# Substitutions in an antibody Fv against a bacterial CENP-V/GFA protein

The target was a bacterial CENP-V/GFA domain-containing protein.

Target sequence: MNVKYSGQCLCGEISYSVDIEPMFTGNCHCKDCQRSSGSAFIPAMIFPEKNVAVSGEVKYFESQADSGHMHKRGFCPNCGSQLFARFSNMPGVLGIKAGTLDDSSNYVPKLDFHVGSAAPWDFMNPDLPKKKGSAQS

Starting Fv, with heavy (HC) and light (LC) chains each numbered sequentially: VH: QVQLVQSGAEVKKPGSSVKVSCKASGYIFGVPFIHWVRQAPGQGLEWMGVIFIVFGSADYNQRFKGRVTITADESTSTAYMELSSLRSEDTAVYYCAREDPDLVALAYWGQGTLVTVSS VL: DIVMTQTPLSLSVTPGQPASISCRSSRSLVMLDGDSLLHWYLQKPGQSPQLLIYKASNRAIGVPDRFSGSGSGTDFTLKISRVEAEDVGVYYCSQSRTLLVTFGQGTKLEIK

Computed backbone of the complex, before any changes:
Amino acid sequence: MNVKYSGQCLCGEISYSVDIEPMFTGNCHCKDCQRSSGSAFIPAMIFPEKNVAVSGEVKYFESQADSGHMHKRGFCPNCGSQLFARFSNMPGVLGIKAGTLDDSSNYVPKLDFHVGSAAPWDFMNPDLPKKKGSAQS
Amino acid sequence: QVQLVQSGAEVKKPGSSVKVSCKASGYIFGVPFIHWVRQAPGQGLEWMGVIFIVFGSADYNQRFKGRVTITADESTSTAYMELSSLRSEDTAVYYCAREDPDLVALAYWGQGTLVTVSS
Amino acid sequence: DIVMTQTPLSLSVTPGQPASISCRSSRSLVMLDGDSLLHWYLQKPGQSPQLLIYKASNRAIGVPDRFSGSGSGTDFTLKISRVEAEDVGVYYCSQSRTLLVTFGQGTKLEIK
């Protein structure tokens, strides 16, 4: 296996490796992402699940998004770090929160999306494309 | 039941372009990837590219990059493949196909679209 | 790119007799979980390809048990225990280990 990315939770009990480039990268500024992270946005990388190896026991919190899709947020039950996302409208796809990467320089976002929900203190790179709603809005 | 329905056969002149559609049904929000595969007469299967419908992200076989553009309309669950600068060697049946996320294999195939490029 | 090589490229088989097709990949198809992402497809005359075997050895829904797949890593085999008239067509192996899918050259199966 040719590992391209790796990452872990704060305590190190959950780790992952990835052998492919992401299908999508972008910063999600939606309110659910703000509340779940305690931050201004989630730096998201999207991969086929088949290309991600996860070690450790991940716990998921399930919620319904405004679109009606179920969203599962994976976190470490020991340290609370949020690492993963799964979506009912994207079976076989795994989201990885880029803040958990071992090498943070590997995250290159393509856009900021859901910026219509962004906090007033959310300072963004002005050169990055902005979407008021979803990445395809 | 998942179905992939493609647009009809086309006859094209060299140098023109063709755009083939592939509509997925049976999954309103569960068709994340559509692959395009072509087959020239008497030849094997050749993978052209894939699109991640939700984000509109496409990856291409380098052989076709520059001539092929794959796009999608999530609202209609439809993928499109456009091949430009057509040559007689592009005469083929063009298939769309979808992975099953559990099988990790191309489990669903469209009926195919014959594109004939006649000089 | 992962190159897939099938042998033989053509088979002519008497009905009721066995058939065997080999597929070799230029790189290992093993996933992190140990599965090999090698699949077999049958394209019957005038039809789209249809999935026969996924992850080296699992039969797709509706595929008769006379079809079996084996192998791991780089070397794979499709076997038909008793060839029937309806098995005529071209058999392809394929890998989905990468987003760039590749196919073997195909093996044409005919009834003699």
């Amino acid at each position: 296996m040719n590992v391209k990315y790796s990452g872990q939770c704060l305590c190190g009990e959950i780790s992952y490796s990835v052998d492919i480039e992401p299908m999508f990268t972008g910063n999600c500024h939606c309110k659910d992402c703000q509340r779940s992270s305690g931050s201004a946005f989630i730096p998201a990388m999207i991969f086929p699940e088949k290309n991600v190896a996860v070690s450790g026991e991940v716990k998921y919190f399930e919620s319904q998004a405004d679109s009606g899709h179920m969203h599962k947020r994976g976190f470490c039950p020991n340290c609370g770090s949020q690492l993963f996302a799964r979506f009912s409208n994207m079976p076989g796809v795994l989201g990885i929160k880029a803040g958990t990467l071992d090498d943070s320089s590997n995250y290159v976002p393509k856009l900021d999306f859901h910026v219509g929900s962004a906090a007033p203190w959310d300072f963004m790179n002005p050169d990055l494309p902005k979407k008021k709603g979803s990445a395809q809005s | 039941q998942v179905q992939l329905v493609q647009s009809g056969a086309e006859v094209k002149k060299p140098g023109s372009s063709v755009k083939v559609s592939c509509k997925a049904s049976g999954y309103i929000f569960g068709v994340p990837f559509i692959h395009w595969v072509r087959q020239a007469p008497g030849q094997g299967l050749e993978w052209m590219g894939v699109i991640f419908i939700v984000f509109g992200s496409a990856d291409y076989n380098q052989r076709f990059k520059g001539r092929v553009t794959i796009t999608a309309d999530e609202s209609t669950s439809t993928a499109y493949m456009e091949l430009s600068s057509l040559r007689s060697e592009d005469t083929a049946v063009y298939y769309c196909a979808r992975e099953d996320p559990d099988l990790v294999a191309l489990a669903y195939w469209g009926q195919g679209t014959l594109v004939t490029v006649s000089s | 790119d992962i190159v897939m090589t099938q042998t033989p490229l053509s088979l002519s088989v008497t009905p009721g007799q066995p058939a065997s097709i080999s597929c070799r990949s230029s790189r290992s198809l093993v996933m992190l979980d140990g599965d090999s992402l090698l699949h077999w497809y049958l394209q019957k005359p005038g039809q789209s390809p249809q999935l026969l075997i996924y992850k080296a050895s699992n039969r797709a829904i509706g595929v008769p048990d006379r079809f079996s797949g084996s192998g791991s890593g780089t070397d794979f085999t499709l076997k038909i225990s008793r060839v029937e008239a309806e098995d005529v067509g071209v058999y392809y192996c394929s890998q989905s280990r990468t987003l760039l899918v590749t196919f073997g050259q195909g093996t044409k199966l005919e009834i003699k």

All structures and effects came from comparing computed predictions, and none was measured.

## 1. HC P32I

HC Pro32, in CDR-H1, grazed target Pro91 and Val93. Isoleucine was predicted to destabilize the complex, so the starting design remained the current lead. The variant could not be placed reliably, but proline's ring may have helped shape the loop.

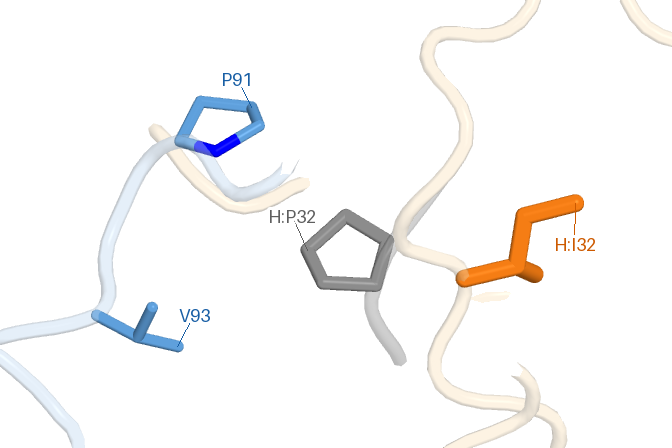
HC P32I near target Pro91 and Val93, with the old side chain gray, the new one orange and target residues blue. Dashes in these pictures mark polar contacts in a single prediction; the discussion ignores those that don't recur across predictions.

## 2. LC M31F

LC Met31, in CDR-L1, rested against target Lys50. Predicted affinity fell with phenylalanine, and methionine stayed. The new contacts were uncertain; a rigid ring may fit beside this lysine less easily than a flexible chain.

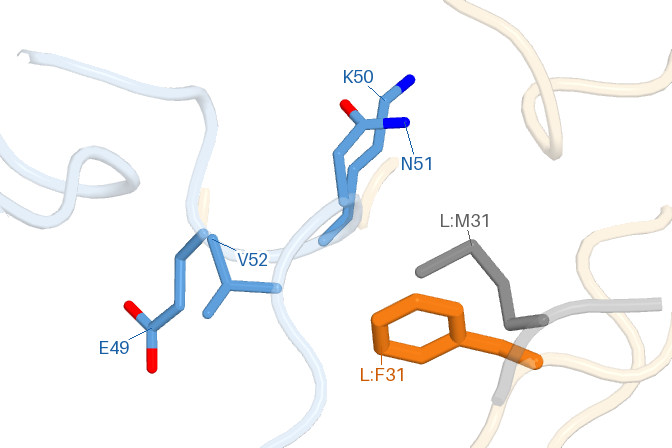
LC M31F beside target Glu49, Lys50 and Asn51.

## 3. HC G30P/F33W/S57D

In CDR-H1, HC Gly30 brushed target Asn89, and HC Phe33 lay against target Met23 and Val93. In CDR-H2, HC Ser57 hydrogen-bonded to the backbone of target Met23. The combination lowered predicted affinity and was dropped. No dependable structure emerged, though crowding by tryptophan or a charge beside the target backbone could have contributed.

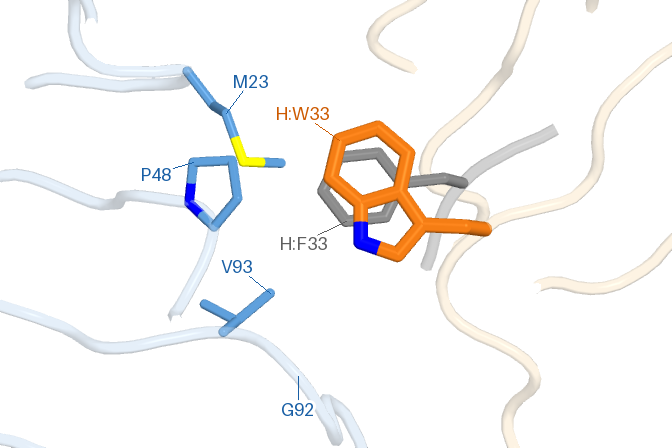
HC F33W with target Met23, Pro48 and Val93.

## 4. HC P32E/V54I/G56R

HC Pro32 lay at the edge of target Pro91 and Val93. In CDR-H2, HC Val54 touched target Met90 and made a backbone hydrogen bond to target Gln136, which HC Gly56 skimmed. The set was predicted to destabilize the complex and was discarded. Its binding geometry was unresolved, but the added charges may have suited this largely nonpolar patch poorly.

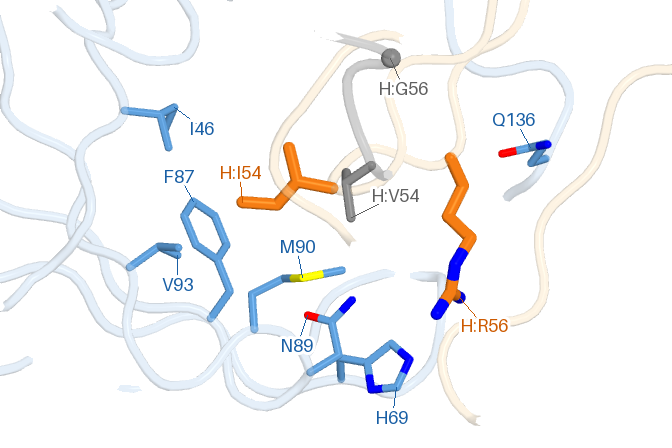
HC V54I/G56R near target Met90 and Gln136.

## 5. HC F55W

HC Phe55, in CDR-H2, nestled among target Phe24, Ile46, Met90 and Ala135. With tryptophan, predicted affinity fell, so phenylalanine was retained. The larger ring may not fit this hydrophobic site, although the model was too uncertain to show it.

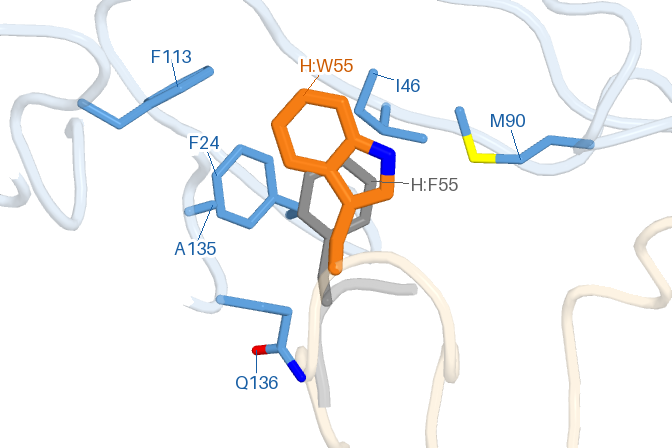
HC F55W among target Phe24, Ile46, Met90 and Ala135.

## 6. HC G30W and LC L32Y/S96R

HC Gly30 just reached target Asn89, and LC Leu32, in CDR-L1, contacted target Met1 and Ala53. LC Ser96, in CDR-L3, made a backbone hydrogen bond to target Lys50. Predicted affinity fell, leaving the current lead in place. Without a trustworthy structure, excess bulk and repulsion between arginine and target Lys50 were only possibilities.

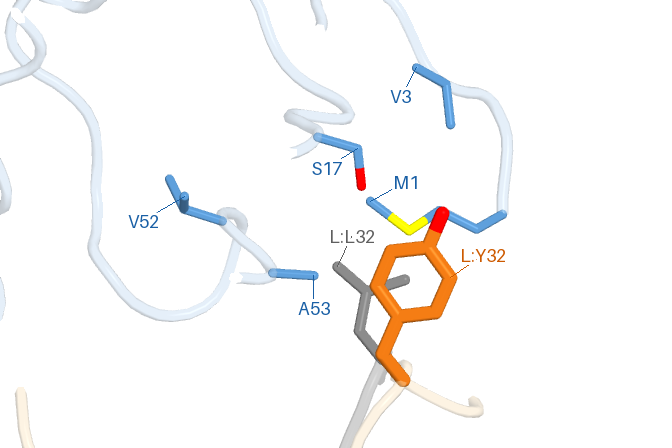
LC L32Y, laid onto the earlier design's pose, near target Met1 and Ala53.

## 7. HC G30L and LC S96F

Hydrophobic residues replaced HC Gly30, near target Asn89, and LC Ser96, the backbone partner of target Lys50. The pair was predicted to destabilize the complex and was not kept. Its placement was uncertain, and neither substitution could be singled out.

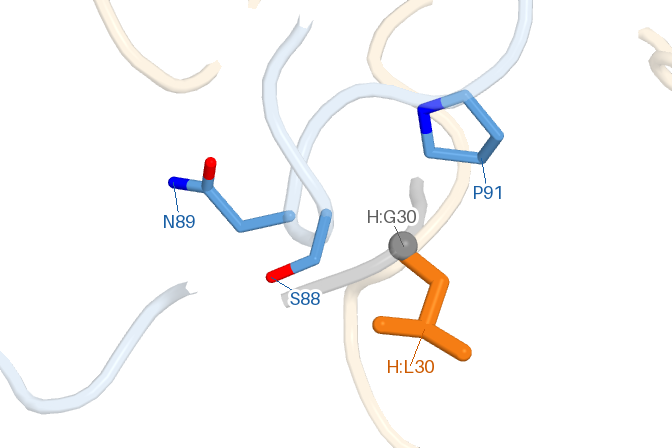
HC G30L beside target Ser88, Asn89 and Pro91.

## 8. HC F29D and LC L32I

HC Phe29, in CDR-H1, lightly touched target His69 and Asn89, while LC Leu32 met target Met1 and Ala53. Predicted affinity was essentially unchanged, and the current lead stood. The aspartate found no consistent partner, and the isoleucine kept only target Ala53, suggesting that the lost contacts mattered little.

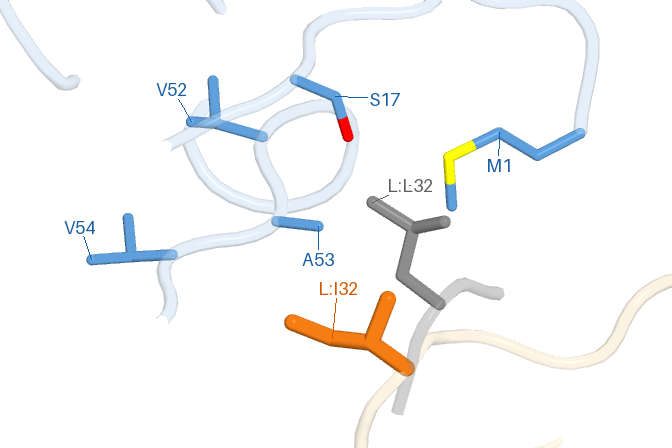
LC L32I with target Met1 and Ala53.

## 9. HC F29N/G56Y/R98L

The original residues made only glancing contacts: HC Phe29 with target His69 and Asn89, HC Gly56 with target Gln136, and HC Arg98, in CDR-H3, with target Pro91. Predicted affinity fell, and the set was dropped. No reliable contacts explained this, though glycine in a turn and arginine at the base of CDR-H3 often support loop shape.

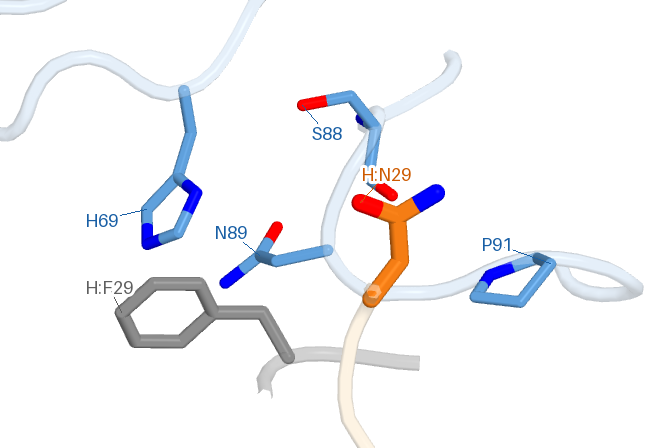
HC F29N near target His69 and Asn89.

## 10. HC V104W

HC Val104, in CDR-H3, touched only target Lys50. Predicted affinity rose sharply with tryptophan, and this variant became the current lead. The indole kept that contact and also reached target Pro48 and Gly92, while LC Leu32 lost target Met1. The broad ring probably covered surface that valine was too short to reach.

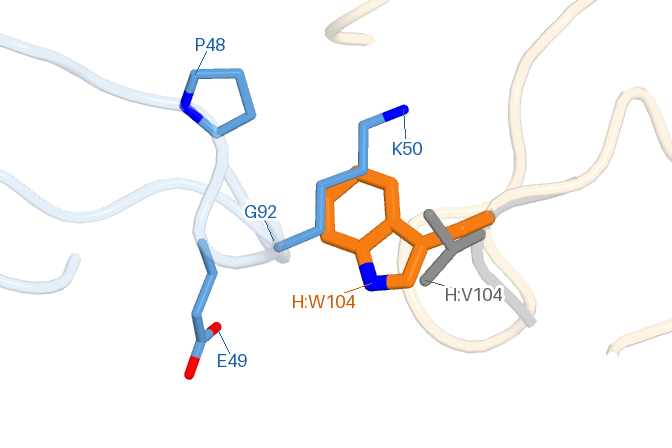
HC V104W with target Pro48, Lys50 and Gly92.

## 11. HC G30S/F52L and LC L32V

HC Gly30 skimmed target Asn89 and Pro91, and LC Leu32 touched target Ala53. HC Phe52, in CDR-H2, lay against target Met23, Ile46, Met90 and Val93. Together the substitutions were predicted to stabilize the complex, and all entered the current lead.

The serine settled against target Asn89 and Pro91, the leucine retained only target Met23, and the valine kept target Ala53. HC Pro32 now pressed on target Pro91, and LC Leu99 moved from target Ile20 to Met23. Closer CDR-H1 packing may have outweighed the lost aromatic contacts, but no substitution was tested alone.

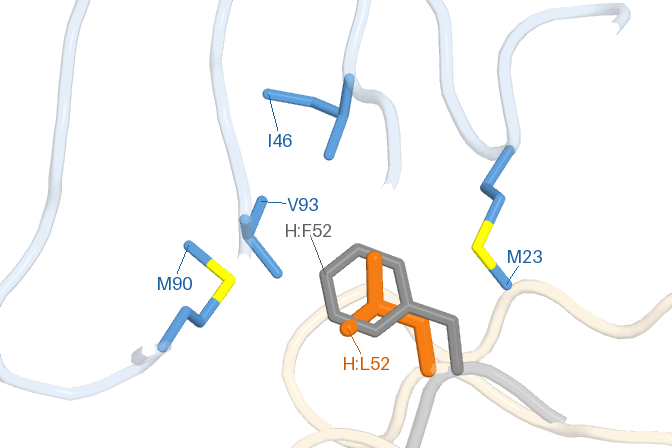
HC F52L among target Met23, Ile46, Met90 and Val93.

## 12. HC P101R

HC Pro101, in CDR-H3, sat against target Pro91. Arginine lowered predicted affinity and was not adopted. It touched both target Pro91 and Gly92, so lost contacts did not explain the decline. Giving up proline's rigidity or adding a charge may have been costly.

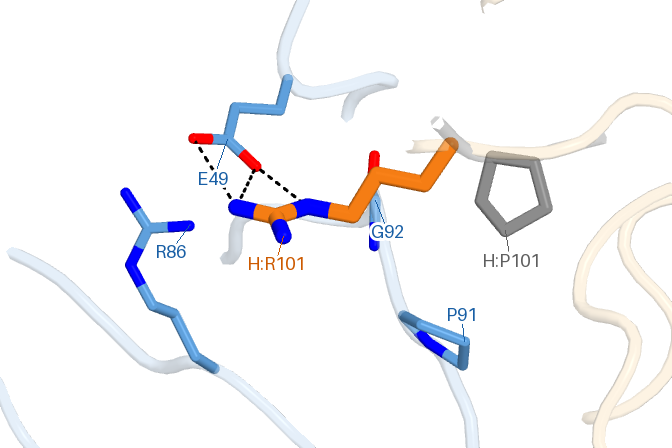
HC P101R near target Arg86, Pro91 and Gly92.

## 13. LC R97E

LC Arg97, in CDR-L3, formed a salt bridge with target Asp19 and a backbone hydrogen bond to target Asn51. Reversing the charge was predicted to destabilize the complex greatly, so arginine stayed. The backbone bond survived and LC Leu99 gained target Pro48, but the salt bridge vanished. An acid facing target Asp19 probably turned attraction into repulsion.

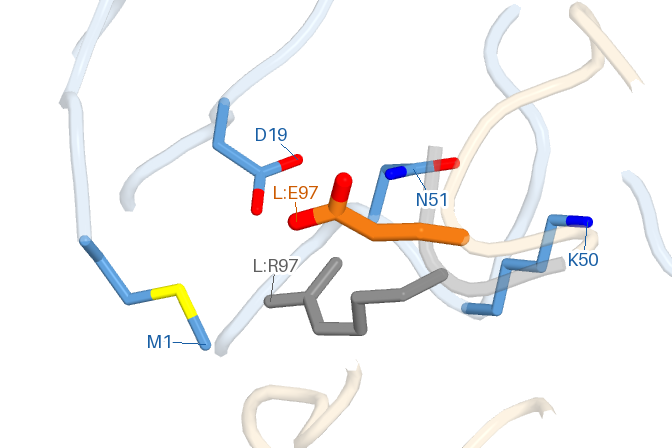
LC R97E with target Asp19 and Asn51.

## 14. HC S57V/W104V

HC Ser57 hydrogen-bonded to the backbone of target Met23, and HC Trp104 covered target Pro48, Glu49, Lys50 and Gly92. Predicted affinity fell steeply, and both original residues were kept. HC Val57 touched target Met23 without the hydrogen bond, and HC Val104 reached only target Lys50. Trial 10 suggested that losing tryptophan explained much of the fall; the hydroxyl's share was unknown.

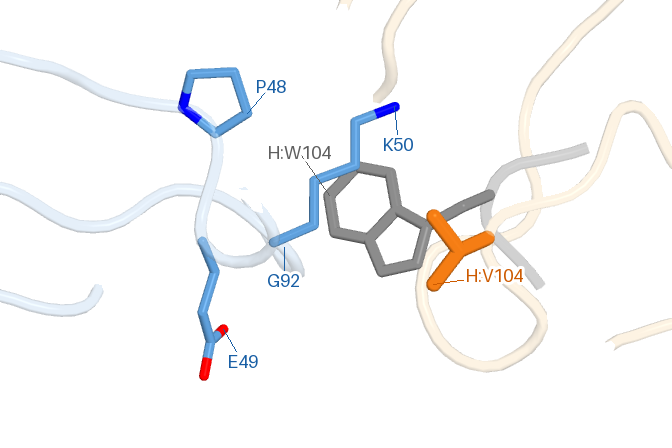
HC W104V beside target Pro48, Glu49, Lys50 and Gly92.

## 15. HC P32T and LC S96Y

HC Pro32 rested on target Pro91, and LC Ser96 made its backbone hydrogen bond to target Lys50. Predicted affinity rose, and the pair joined the current lead.

The threonine touched target Met90 and hydrogen-bonded to the backbone of target Pro91. The tyrosine kept the backbone bond and also lay against target Lys50. That lysine gained backbone bonds from LC Arg97 and Thr98 but lost its salt bridge with HC Glu99. LC Thr98 also reached target Ile20, while HC Phe33 lost target Pro48. The new bonds and packing probably outweighed the losses, though credit could not be divided between the substitutions.

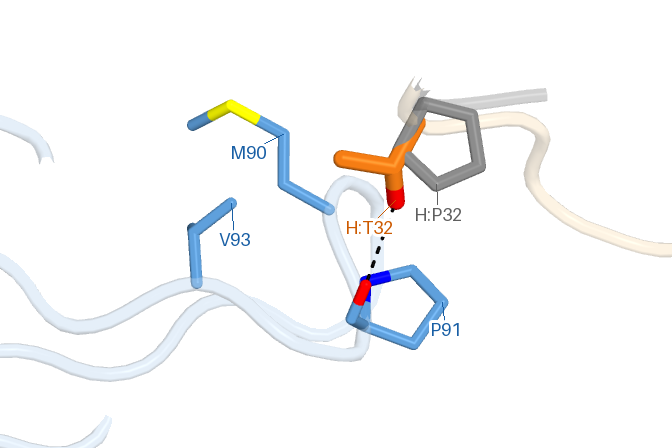
HC P32T with target Met90, Pro91 and Val93.

## 16. HC T32N and LC T98I

HC Thr32 engaged target Met90 and the Pro91 backbone, while LC Thr98, in CDR-L3, touched target Ile20 and made a backbone bond to target Lys50. Replacing both was predicted to destabilize the complex severely, and the current lead was unchanged. No credible arrangement emerged. Threonine's compact pairing of hydroxyl and methyl may have mattered at either site.

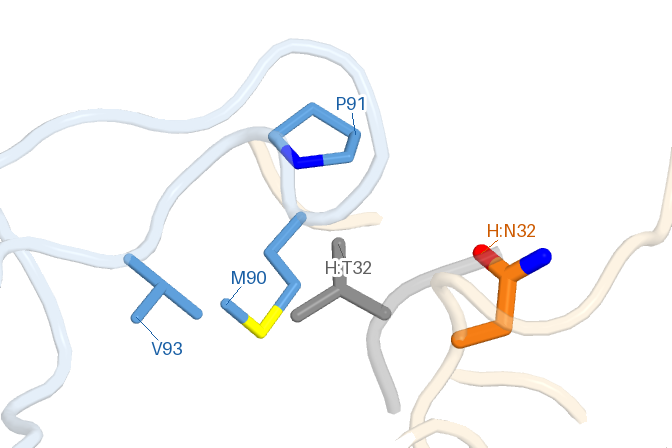
HC T32N near target Met90, Pro91 and Val93.

## 17. LC R97H/T98Q

LC Arg97 paired with target Asp19 and made backbone bonds to target Lys50 and Asn51; LC Thr98 engaged target Ile20 and Lys50. Predicted affinity fell, and the pair was set aside. Histidine kept the backbone bonds but lost the salt bridge. Glutamine still touched target Ile20 and traded the Lys50 bond for one to the Asp19 backbone. As in trial 13, the missing salt bridge was a likely contributor.

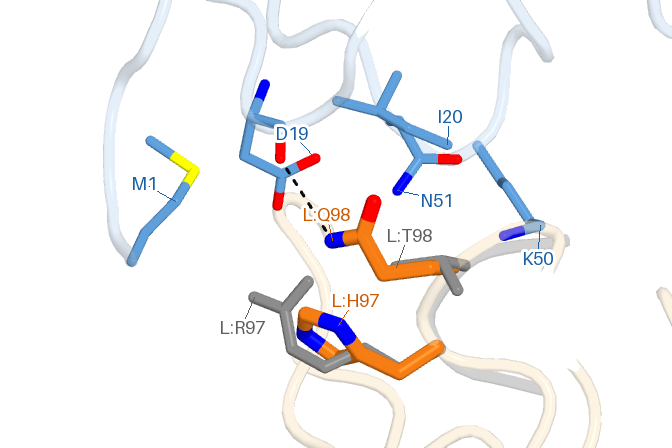
LC R97H/T98Q with target Asp19, Ile20, Lys50 and Asn51.

## The resulting design and what the predictions favor

The best design came from trial 15 and carried HC G30S/P32T/F52L/V104W and LC L32V/S96Y. Its predicted affinity was far above that of the start, and its interface was modelled with confidence.

Final sequence: VH: QVQLVQSGAEVKKPGSSVKVSCKASGYIFSVTFIHWVRQAPGQGLEWMGVILIVFGSADYNQRFKGRVTITADESTSTAYMELSSLRSEDTAVYYCAREDPDLWALAYWGQGTLVTVSS VL: DIVMTQTPLSLSVTPGQPASISCRSSRSLVMVDGDSLLHWYLQKPGQSPQLLIYKASNRAIGVPDRFSGSGSGTDFTLKISRVEAEDVGVYYCSQYRTLLVTFGQGTKLEIK

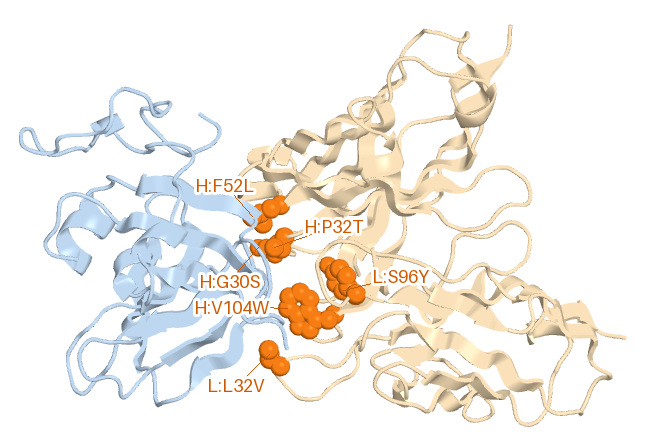
The whole final complex, with the target pale blue, the binder pale orange and side chains that differ from the start as orange spheres.

The predictions most clearly favor a broad aromatic residue at HC 104, covering target Pro48, Lys50 and Gly92, and arginine at LC 97, opposite target Asp19. They also favor surrounding target Lys50 with LC Met31, Leu37 and Tyr96 and with backbone bonds from CDR-L3.

The target's nonpolar surface around Met23, Ile46, Met90 and Val93 suits hydrophobic residues such as HC Phe33, Leu52, Val54 and Phe55. Small hydroxyl residues at HC 30, 32 and 57 bond to the target backbone at Ser88, Pro91 and Met23, respectively, although support for them came only from combined substitutions.

The predictions argue against an acid at LC 97, valine at HC 104, isoleucine at HC 32, arginine at HC 101, and bulkier aromatic replacements for HC Phe55 or LC Met31.